# Minibinder swaps against an HPt domain-containing protein

The target is an HPt domain-containing protein from Dechloromonas.

Target sequence: MSNENAAVVLDTALGLHSMNGNVRLYCRLLKVYRDESAISLPALHSALAEGDAESIEHLAHRLKGGSGTLGLPTVQQAAQALELAAKQGAAAGQLTALLLSLESIQQQGIEAIAEYLALADTSTPEGGSAS

Starting binder sequence: QSFQDRVEYLRSGGLSVDEAFKLFRELVKEARNNPKEVAADVLGLSSGESLSEEEAEEVLISVLQSIYRDLERAAQ

Co-folded model of the target and the binder:
């Protein structure tokens, strides 16, 4: 049985490690990441349509950083591939294929974030309970 | 090099313990001087303006404490 797509898109242990175990902060930042994705993906498509490789490189670089910090390693890898291809002057067809792959993986990431946040809403918050 | 690129370099294991702590102290100084900009870089945001100063500081304290713990483990 193939498990190639069974890789964890959202690695919450990795992301919580970056937040020093602060669950409340981590959940808030996942919401920020989701909202930023709604801006950055259309911006990537616009940059591709305009042939603006510098913008593609910068936008992919940001997504690579944010996804790495919050524990989305497959998104991080896809963003890194797009960033490198743009930096190296890859043809529009290659950039398009890489952007579509990144977008598909990011959609899976956003879905995993939604699941995690829904579970956090039904559980006692950890590490962030102070008044 | 962005702040995040330097964090990755620090964590790569290619630096001696002394070099890694020296780079870490430089990153702490930069984060203190420009908290919104550094937090935006770490989180992949287009602007630090989506974060309050307090939020940016909370993120950076958490990230820097996580890095420091990793460096301490590596130095044992």

All structures and binding effects described here are computed predictions, not laboratory measurements.

## Trial 1: Ser2Glu and Gly44Val

The starting binder is the first parent, the design a trial is made from and compared with. Its Ser2 hydrogen-bonds to target His61, and its loop residue Gly44 grazes target Glu36, Arg62 and Gly66. What follows from Ser2Glu with Gly44Val?

Prediction: The pair is predicted to destabilize the complex greatly, and the parent stays. No reliable binding arrangement emerges. Valine may crowd a spot suited to glycine, but either swap could be responsible.

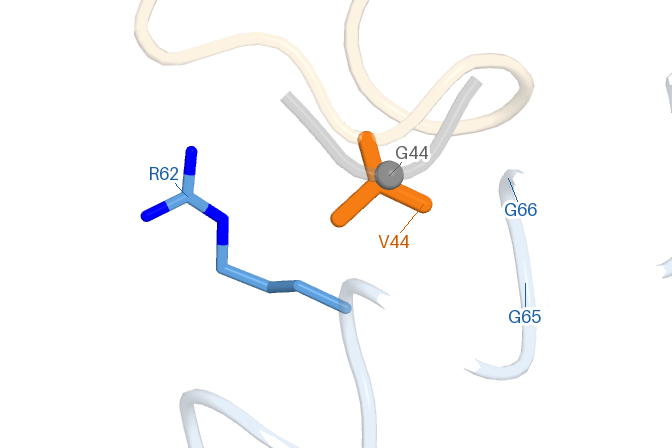
Gly44Val near target Arg62, Gly65 and Gly66, with the old side chain in gray, the new one in orange and target residues in blue. Throughout, dashed lines are the polar contacts of just the one model drawn; the text counts only contacts that most of the models share.

## Trial 2: Ser62Asn and Arg69Lys

On binder helix 4, Ser62 rests against target Met19, and Arg69 hydrogen-bonds to target Asn20. What do Ser62Asn and Arg69Lys do together?

Prediction: They are predicted to stabilize the complex, and this design becomes the parent. Asn62 lies against target Met19, Asn20 and Leu25, while Lys69 keeps the bond to Asn20. Asparagine's longer reach may fill the space better, though neither swap is tested alone.

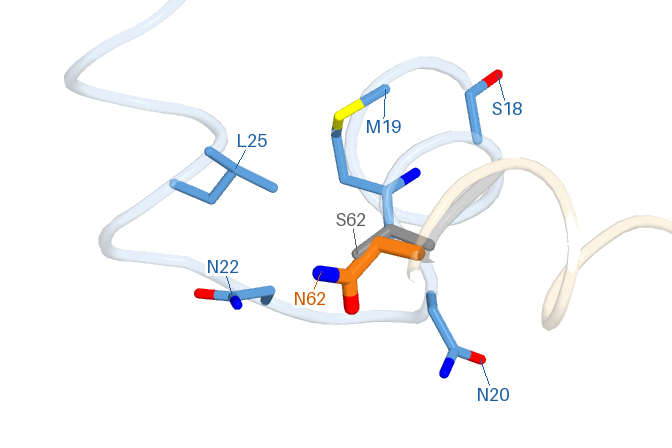
Ser62Asn with target Ser18, Met19, Asn20, Asn22 and Leu25.

## Trial 3: Ser66Thr and Lys69Arg

Also on helix 4, binder Ser66 hydrogen-bonds to the backbone of target His17 and touches target Asn20, the hydrogen-bond partner of binder Lys69. How does Ser66Thr with Lys69Arg fare?

Prediction: Strong destabilization is predicted, so the parent is kept. Both hydrogen bonds survive, and Thr66 leans on His17 instead of Asn20. Despite added packing elsewhere, binder Asp70 and Glu8 lose their bonds to target His17 and Gln76, respectively. Threonine's extra methyl may disturb the fit, but arginine's return could also matter.

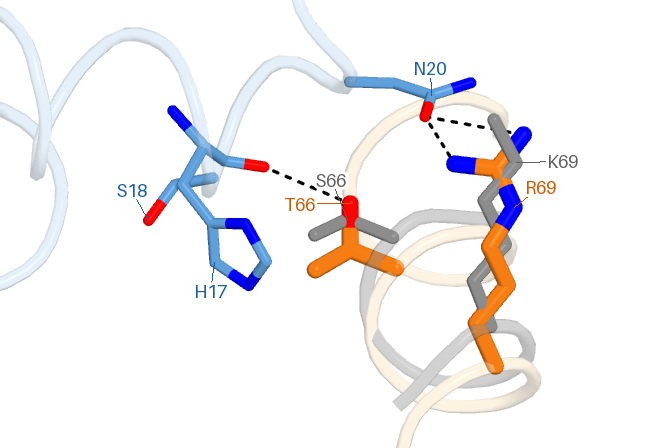
Ser66Thr and Lys69Arg with target His17, Ser18 and Asn20.

## Trial 4: Leu51Ala and Glu58Gln

Binder Leu51, in a loop, brushes target Leu29. Glu58, on binder helix 4, contacts target Leu25 and forms a salt bridge with target Arg28. What comes of Leu51Ala with Glu58Gln?

Prediction: The complex is predicted to be far less stable, and both swaps are dropped. Ala51 has no lasting target contact, while Gln58 stays against Leu25 and hydrogen-bonds to Arg28. Leucine may have been supporting the binder's loop, although this trial cannot separate that loss from the loss of charge.

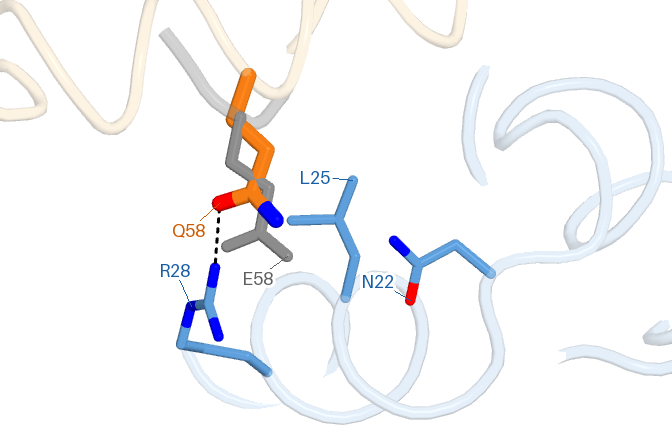
Glu58Gln with target Asn22, Leu25 and Arg28.

## Trial 5: Arg11Ser and Leu43Glu

Arg11, on binder helix 1, lightly touches target Ser18. Leu43, on binder helix 3, sits against target Leu29. What is the effect of Arg11Ser with Leu43Glu?

Prediction: These swaps are predicted to destabilize the complex severely, and the parent stands. The binder finds no dependable placement. Burying a carboxylate beside a leucine is a plausible cost, but Arg11Ser may contribute.

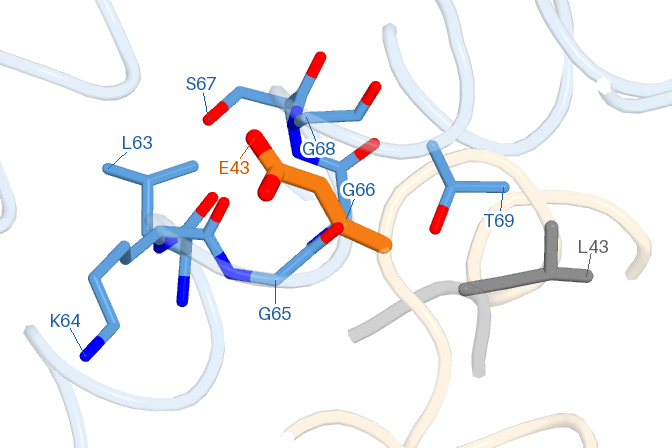
Leu43Glu, overlaid on the parent's pose, with target residues Leu63 through Thr69.

## Trial 6: Val63Ala

Val63, on binder helix 4, only just reaches target Ser18 and Met19. What does Val63Ala do?

Prediction: A large loss of stability is predicted, so valine stays. Ala63 makes no persistent target contact. Some contacts appear elsewhere, but binder Val59 leaves target Leu29, and binder Gln4 and Glu8 leave target Gly65 and Gln76. Even a lightly touching side chain may supply bulk that seats its neighbors.

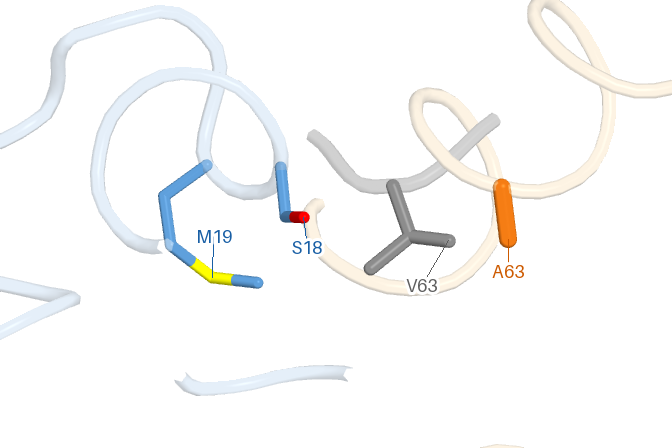
Val63Ala with target Ser18 and Met19.

## Trial 7: Val63Leu

The parent's Val63 again starts at the fringe of target Ser18 and Met19. What does Val63Leu do?

Prediction: Leucine is predicted to stabilize the complex and is carried forward. It packs against both target residues, and binder Val59 now meets Met19 too. The longer nonpolar side chain probably closes a gap that valine leaves and alanine widens.

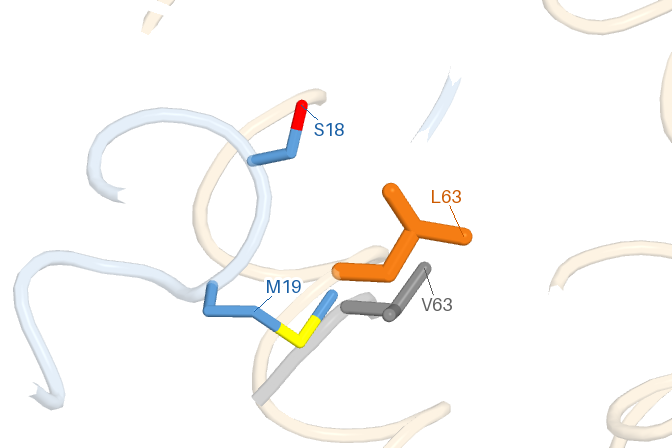
Val63Leu with target Ser18 and Met19.

## Trial 8: Gln4Asn and Gly44Ala

Gln4, on binder helix 1, lies against target Gly65, while binder Gly44 skims target Glu36, Arg62 and Gly66. How do Gln4Asn and Gly44Ala affect the complex?

Prediction: Together they are predicted to destabilize it, and neither is kept. Asn4 adds a hydrogen bond to the Gly65 backbone, Ala44 presses on target Arg62 and Leu63, and binder Leu43 reaches target Leu70. However, the binder's own Leu63 loses target Met19. The new contacts may come at the expense of a better fit on helix 4.

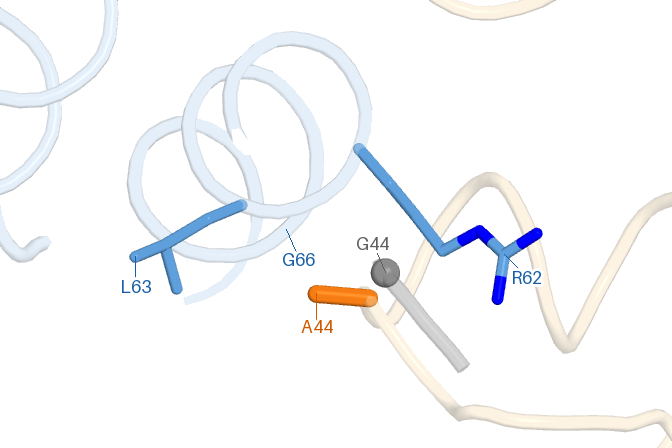
Gly44Ala with target Arg62, Leu63 and Gly66.

## Trial 9: Leu63Ser

Binder Leu63 nestles against target Ser18 and Met19. What happens with Leu63Ser?

Prediction: Serine is predicted to destabilize the complex, so leucine remains. Ser63 makes only glancing contact with the same residues. A small polar side chain presumably covers the methionine poorly.

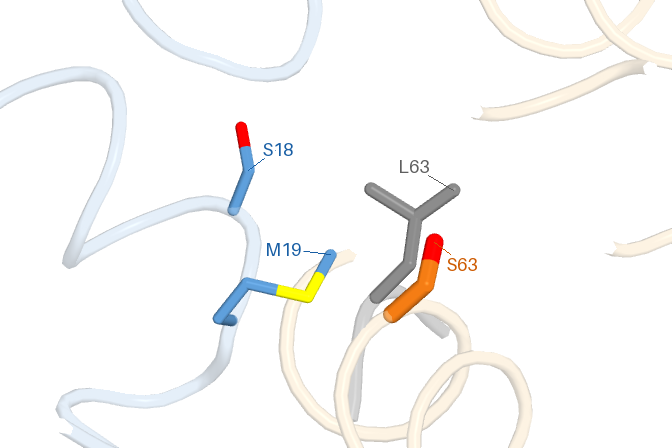
Leu63Ser with target Ser18 and Met19.

## Trial 10: Gly44Ala and Val59Glu

Binder Gly44 sits just within reach of target Glu36, Arg62 and Gly66. Val59, on binder helix 4, contacts target Met19 and Leu29. What results from Gly44Ala with Val59Glu?

Prediction: The predicted complex is much less stable, and the parent is unchanged. The binder adopts a different pose, in which neither new residue holds a target contact. A charge probably suits the Met19 and Leu29 patch badly, though alanine may share the blame.

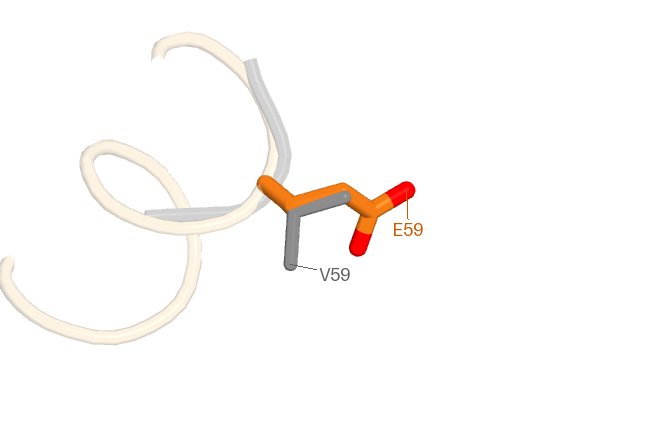
Val59Glu, with the parent overlaid on the variant's pose and no target residue near enough to draw.

## Trial 11: Val42Pro and Leu43Ala

On binder helix 3, Val42 touches target Thr69 and hydrogen-bonds to it through the backbone, while Leu43 meets target Leu29. What do Val42Pro and Leu43Ala bring?

Prediction: They are predicted to destabilize the complex sharply and are discarded. No trustworthy pose is found. Proline lacks a backbone NH and can distort a helix, and alanine removes nonpolar bulk, so either could be the cause.

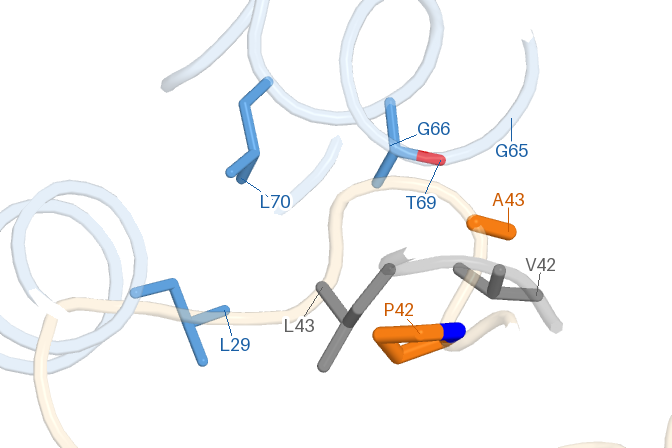
Val42Pro and Leu43Ala, overlaid on the parent's pose, with target Leu29, Gly65, Gly66, Thr69 and Leu70.

## Trial 12: Val59Ser

Binder Val59 lies against target Met19 and Leu29. What does Val59Ser do on its own?

Prediction: This swap is predicted to destabilize the complex greatly, and valine is retained. The binder takes another pose, leaving Ser59 without a stable target contact. Along with the glutamate variant, this suggests that the position needs a nonpolar side chain.

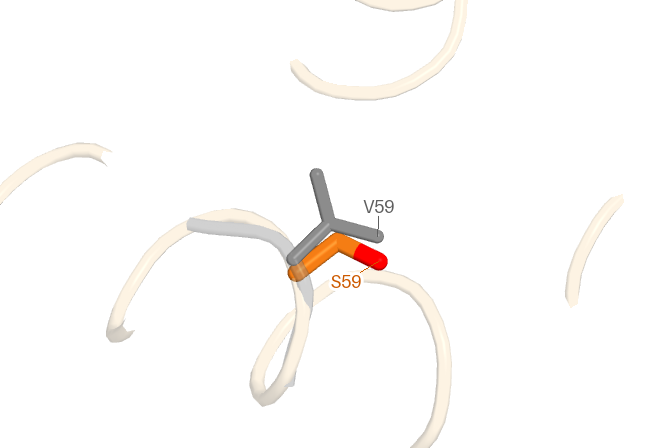
Val59Ser, with the parent overlaid on the variant's pose and no target residue within drawing range.

## Trial 13: Glu58Lys

Binder Glu58 forms salt bridges with target Arg24 and Arg28 and touches target Leu25. What is the effect of Glu58Lys?

Prediction: Predicted stability is essentially unchanged, and the parent stays. The salt bridges vanish, and Lys58 sits near the like-charged Arg28. The contacts do not explain this tolerance, though flexible side chains may adjust in solvent. The result points toward Leu51Ala as the cost in trial 4, without proving it.

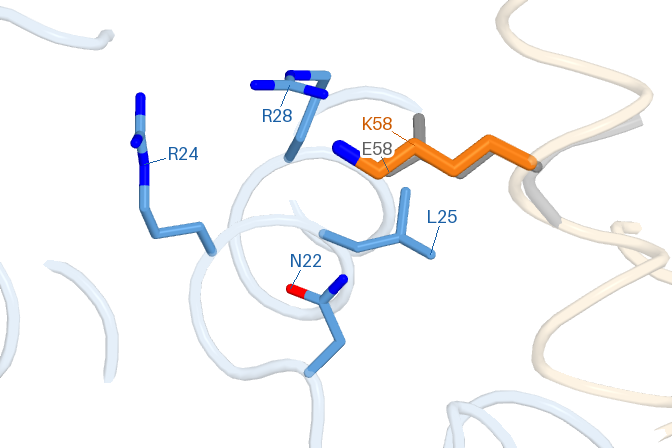
Glu58Lys with target Asn22, Arg24, Leu25 and Arg28.

## Trial 14: Leu43Phe

Binder Leu43 rests on target Leu29. How does Leu43Phe compare?

Prediction: It is predicted to leave stability about the same and is not adopted. Phe43 spans target Met19, Leu29 and Thr69, and binder Gln4 gains bonds to target His61. Meanwhile, binder Val59 loses Met19, and binder Ser66 loses target Asn20. The ring seems to fit, with gains and losses offsetting each other.

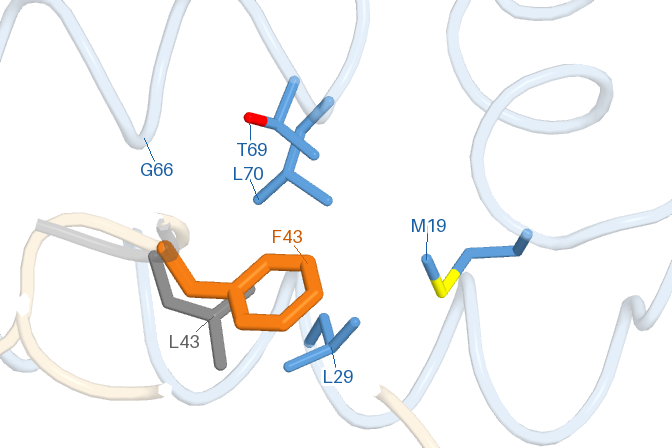
Leu43Phe with target Met19, Leu29, Gly66, Thr69 and Leu70.

## Trial 15: Leu63Tyr

The parent's Leu63 covers target Ser18 and Met19. What follows from Leu63Tyr?

Prediction: No real change in stability is predicted, so leucine stays. Tyr63 keeps Met19 and trades Ser18 for target Thr69, while binder Gln4 moves from target Gly65 to His61. Across all the variants here, what seems to matter is enough bulk to reach the methionine.

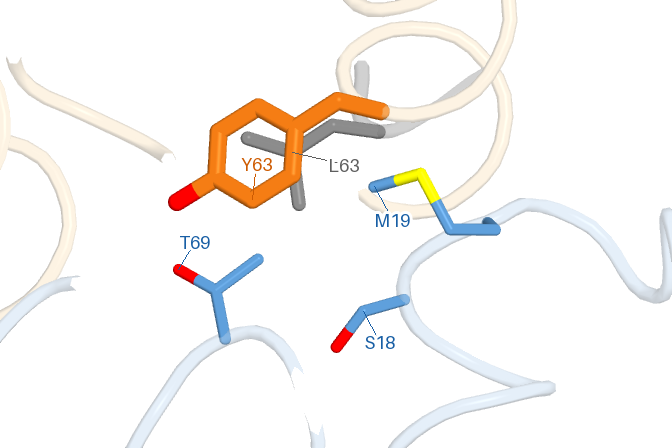
Leu63Tyr with target Ser18, Met19 and Thr69.

## Trial 16: Ser2Asp and Gln4Met

Near the binder's N-terminus, Ser2 hydrogen-bonds to target His61, and Gln4 contacts target Gly65. What do Ser2Asp and Gln4Met do?

Prediction: The pair is predicted to destabilize the complex and is set aside. The pose shifts, and neither new residue stays in touch with the target. Binder Asp5 loses its salt bridge to target Lys64, and binder Leu63 leaves target Ser18 and Met19. The N-terminal contacts may help align the whole binder, but the two swaps cannot be judged separately.

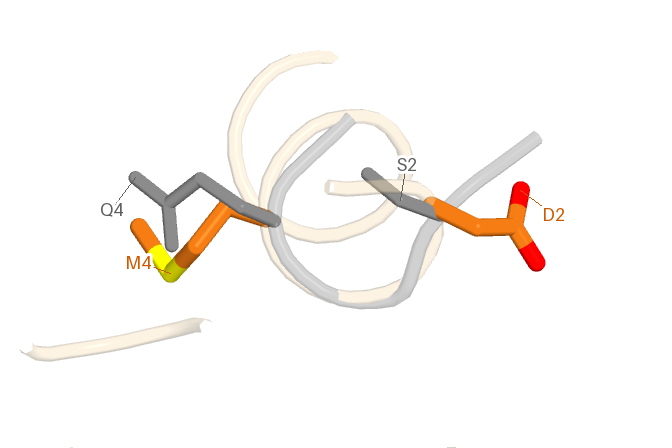
Ser2Asp and Gln4Met, with the parent overlaid on the variant's pose and no target residue close enough to show.

## Trial 17: Glu55Lys

Glu55, on binder helix 4, makes only faint contact with target Arg28. What does Glu55Lys do?

Prediction: A large destabilization is predicted, and glutamate is kept. The binder shifts, and Lys55 has no lasting target contact. Binder Asp5 parts from target Lys64, and binder Ser46 loses its bonds to target Glu36. Repulsion from Arg28 is plausible, but the contacts do not show why charge reversal matters here and not at binder position 58.

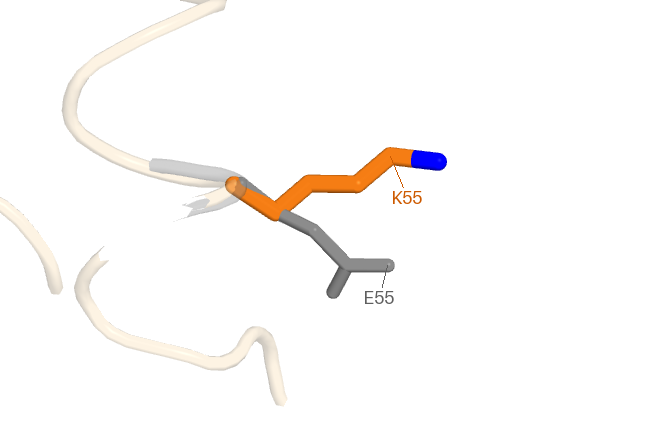
Glu55Lys, with the parent overlaid on the variant's pose and no target residue near enough to appear.

## Trial 18: Gln4Lys

Binder Gln4 sits against target Gly65. What comes of Gln4Lys?

Prediction: The complex is predicted to be about as stable as before, and the parent remains. Lys4 keeps Gly65 and also touches target Thr69. A long side chain with a polar tip can apparently lie across this surface much as glutamine does.

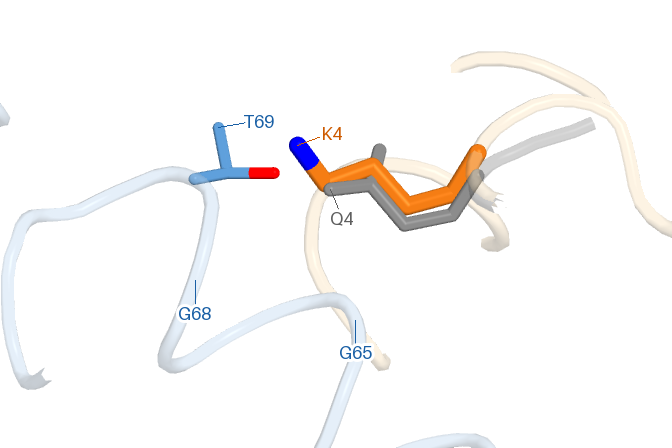
Gln4Lys with target Gly65, Gly68 and Thr69.

## Trial 19: Ala20Gly and Ser50Thr

Neither Ala20, on binder helix 2, nor Ser50, in a binder loop, has a persistent target contact. What is the effect of Ala20Gly with Ser50Thr?

Prediction: The pair is predicted to stabilize the complex, and both swaps are carried forward. Gly20 still makes no lasting contact, Thr50 grazes target Val32 and Glu36, and binder Gln4 gains hydrogen bonds and packing with target His61. A subtle adjustment of the binder's shape may be involved, but the contacts do not reveal which swap helps.

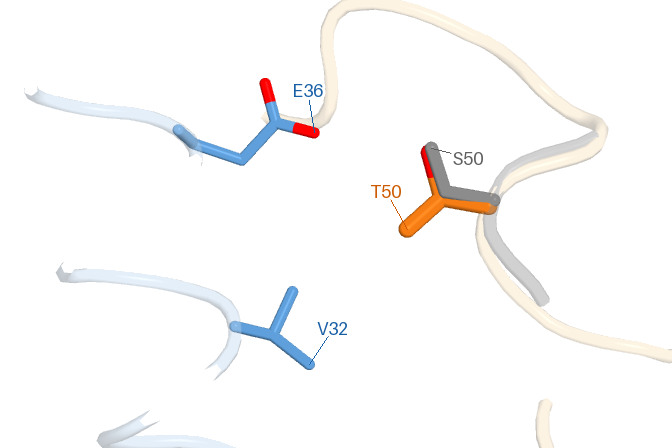
Ser50Thr with target Val32 and Glu36.

## What this target wants from a binder

The best design comes from trial 19 and carries Ala20Gly, Ser50Thr, Ser62Asn, Val63Leu and Arg69Lys. It is predicted to form a far more stable complex than the starting binder, with a confidently modelled interface.

Final binder sequence: QSFQDRVEYLRSGGLSVDEGFKLFRELVKEARNNPKEVAADVLGLSSGETLSEEEAEEVLINLLQSIYKDLERAAQ

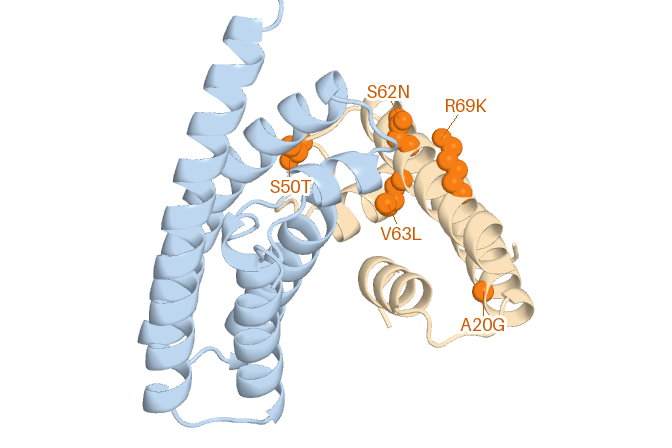
The whole final complex, with the target in pale blue, the binder in pale orange and side chains that differ from the start as orange spheres.

Above all, the predictions favor nonpolar cover for target Met19 and Leu29. On the binder, that means valine at 59, leucine or phenylalanine at 43, and a large residue at 63, where leucine improves on valine and tyrosine does about as well as leucine.

Around this patch, they favor polar partners. Binder Asn62, Gln65, Ser66, Lys69 and Asp70 meet the target stretch from His17 to Asn20. Binder Ser2, Gln4 and Asp5 engage target His61, Lys64 and Gly65, with lysine also accepted at 4. The backbone of binder Val42 bonds to target Thr69, and binder Ser46 to target Glu36. Many of these roles rest on modelled contacts or paired swaps alone.

The predictions argue against serine at binder position 59, alanine or serine at 63, and lysine at 55, although lysine is tolerated at 58. With less certainty, because these swaps come only in pairs, they also favor keeping binder Gly44 and Leu51 and avoiding acidic residues at 2, 43 and 59, proline at 42, alanine at 43 and threonine at 66.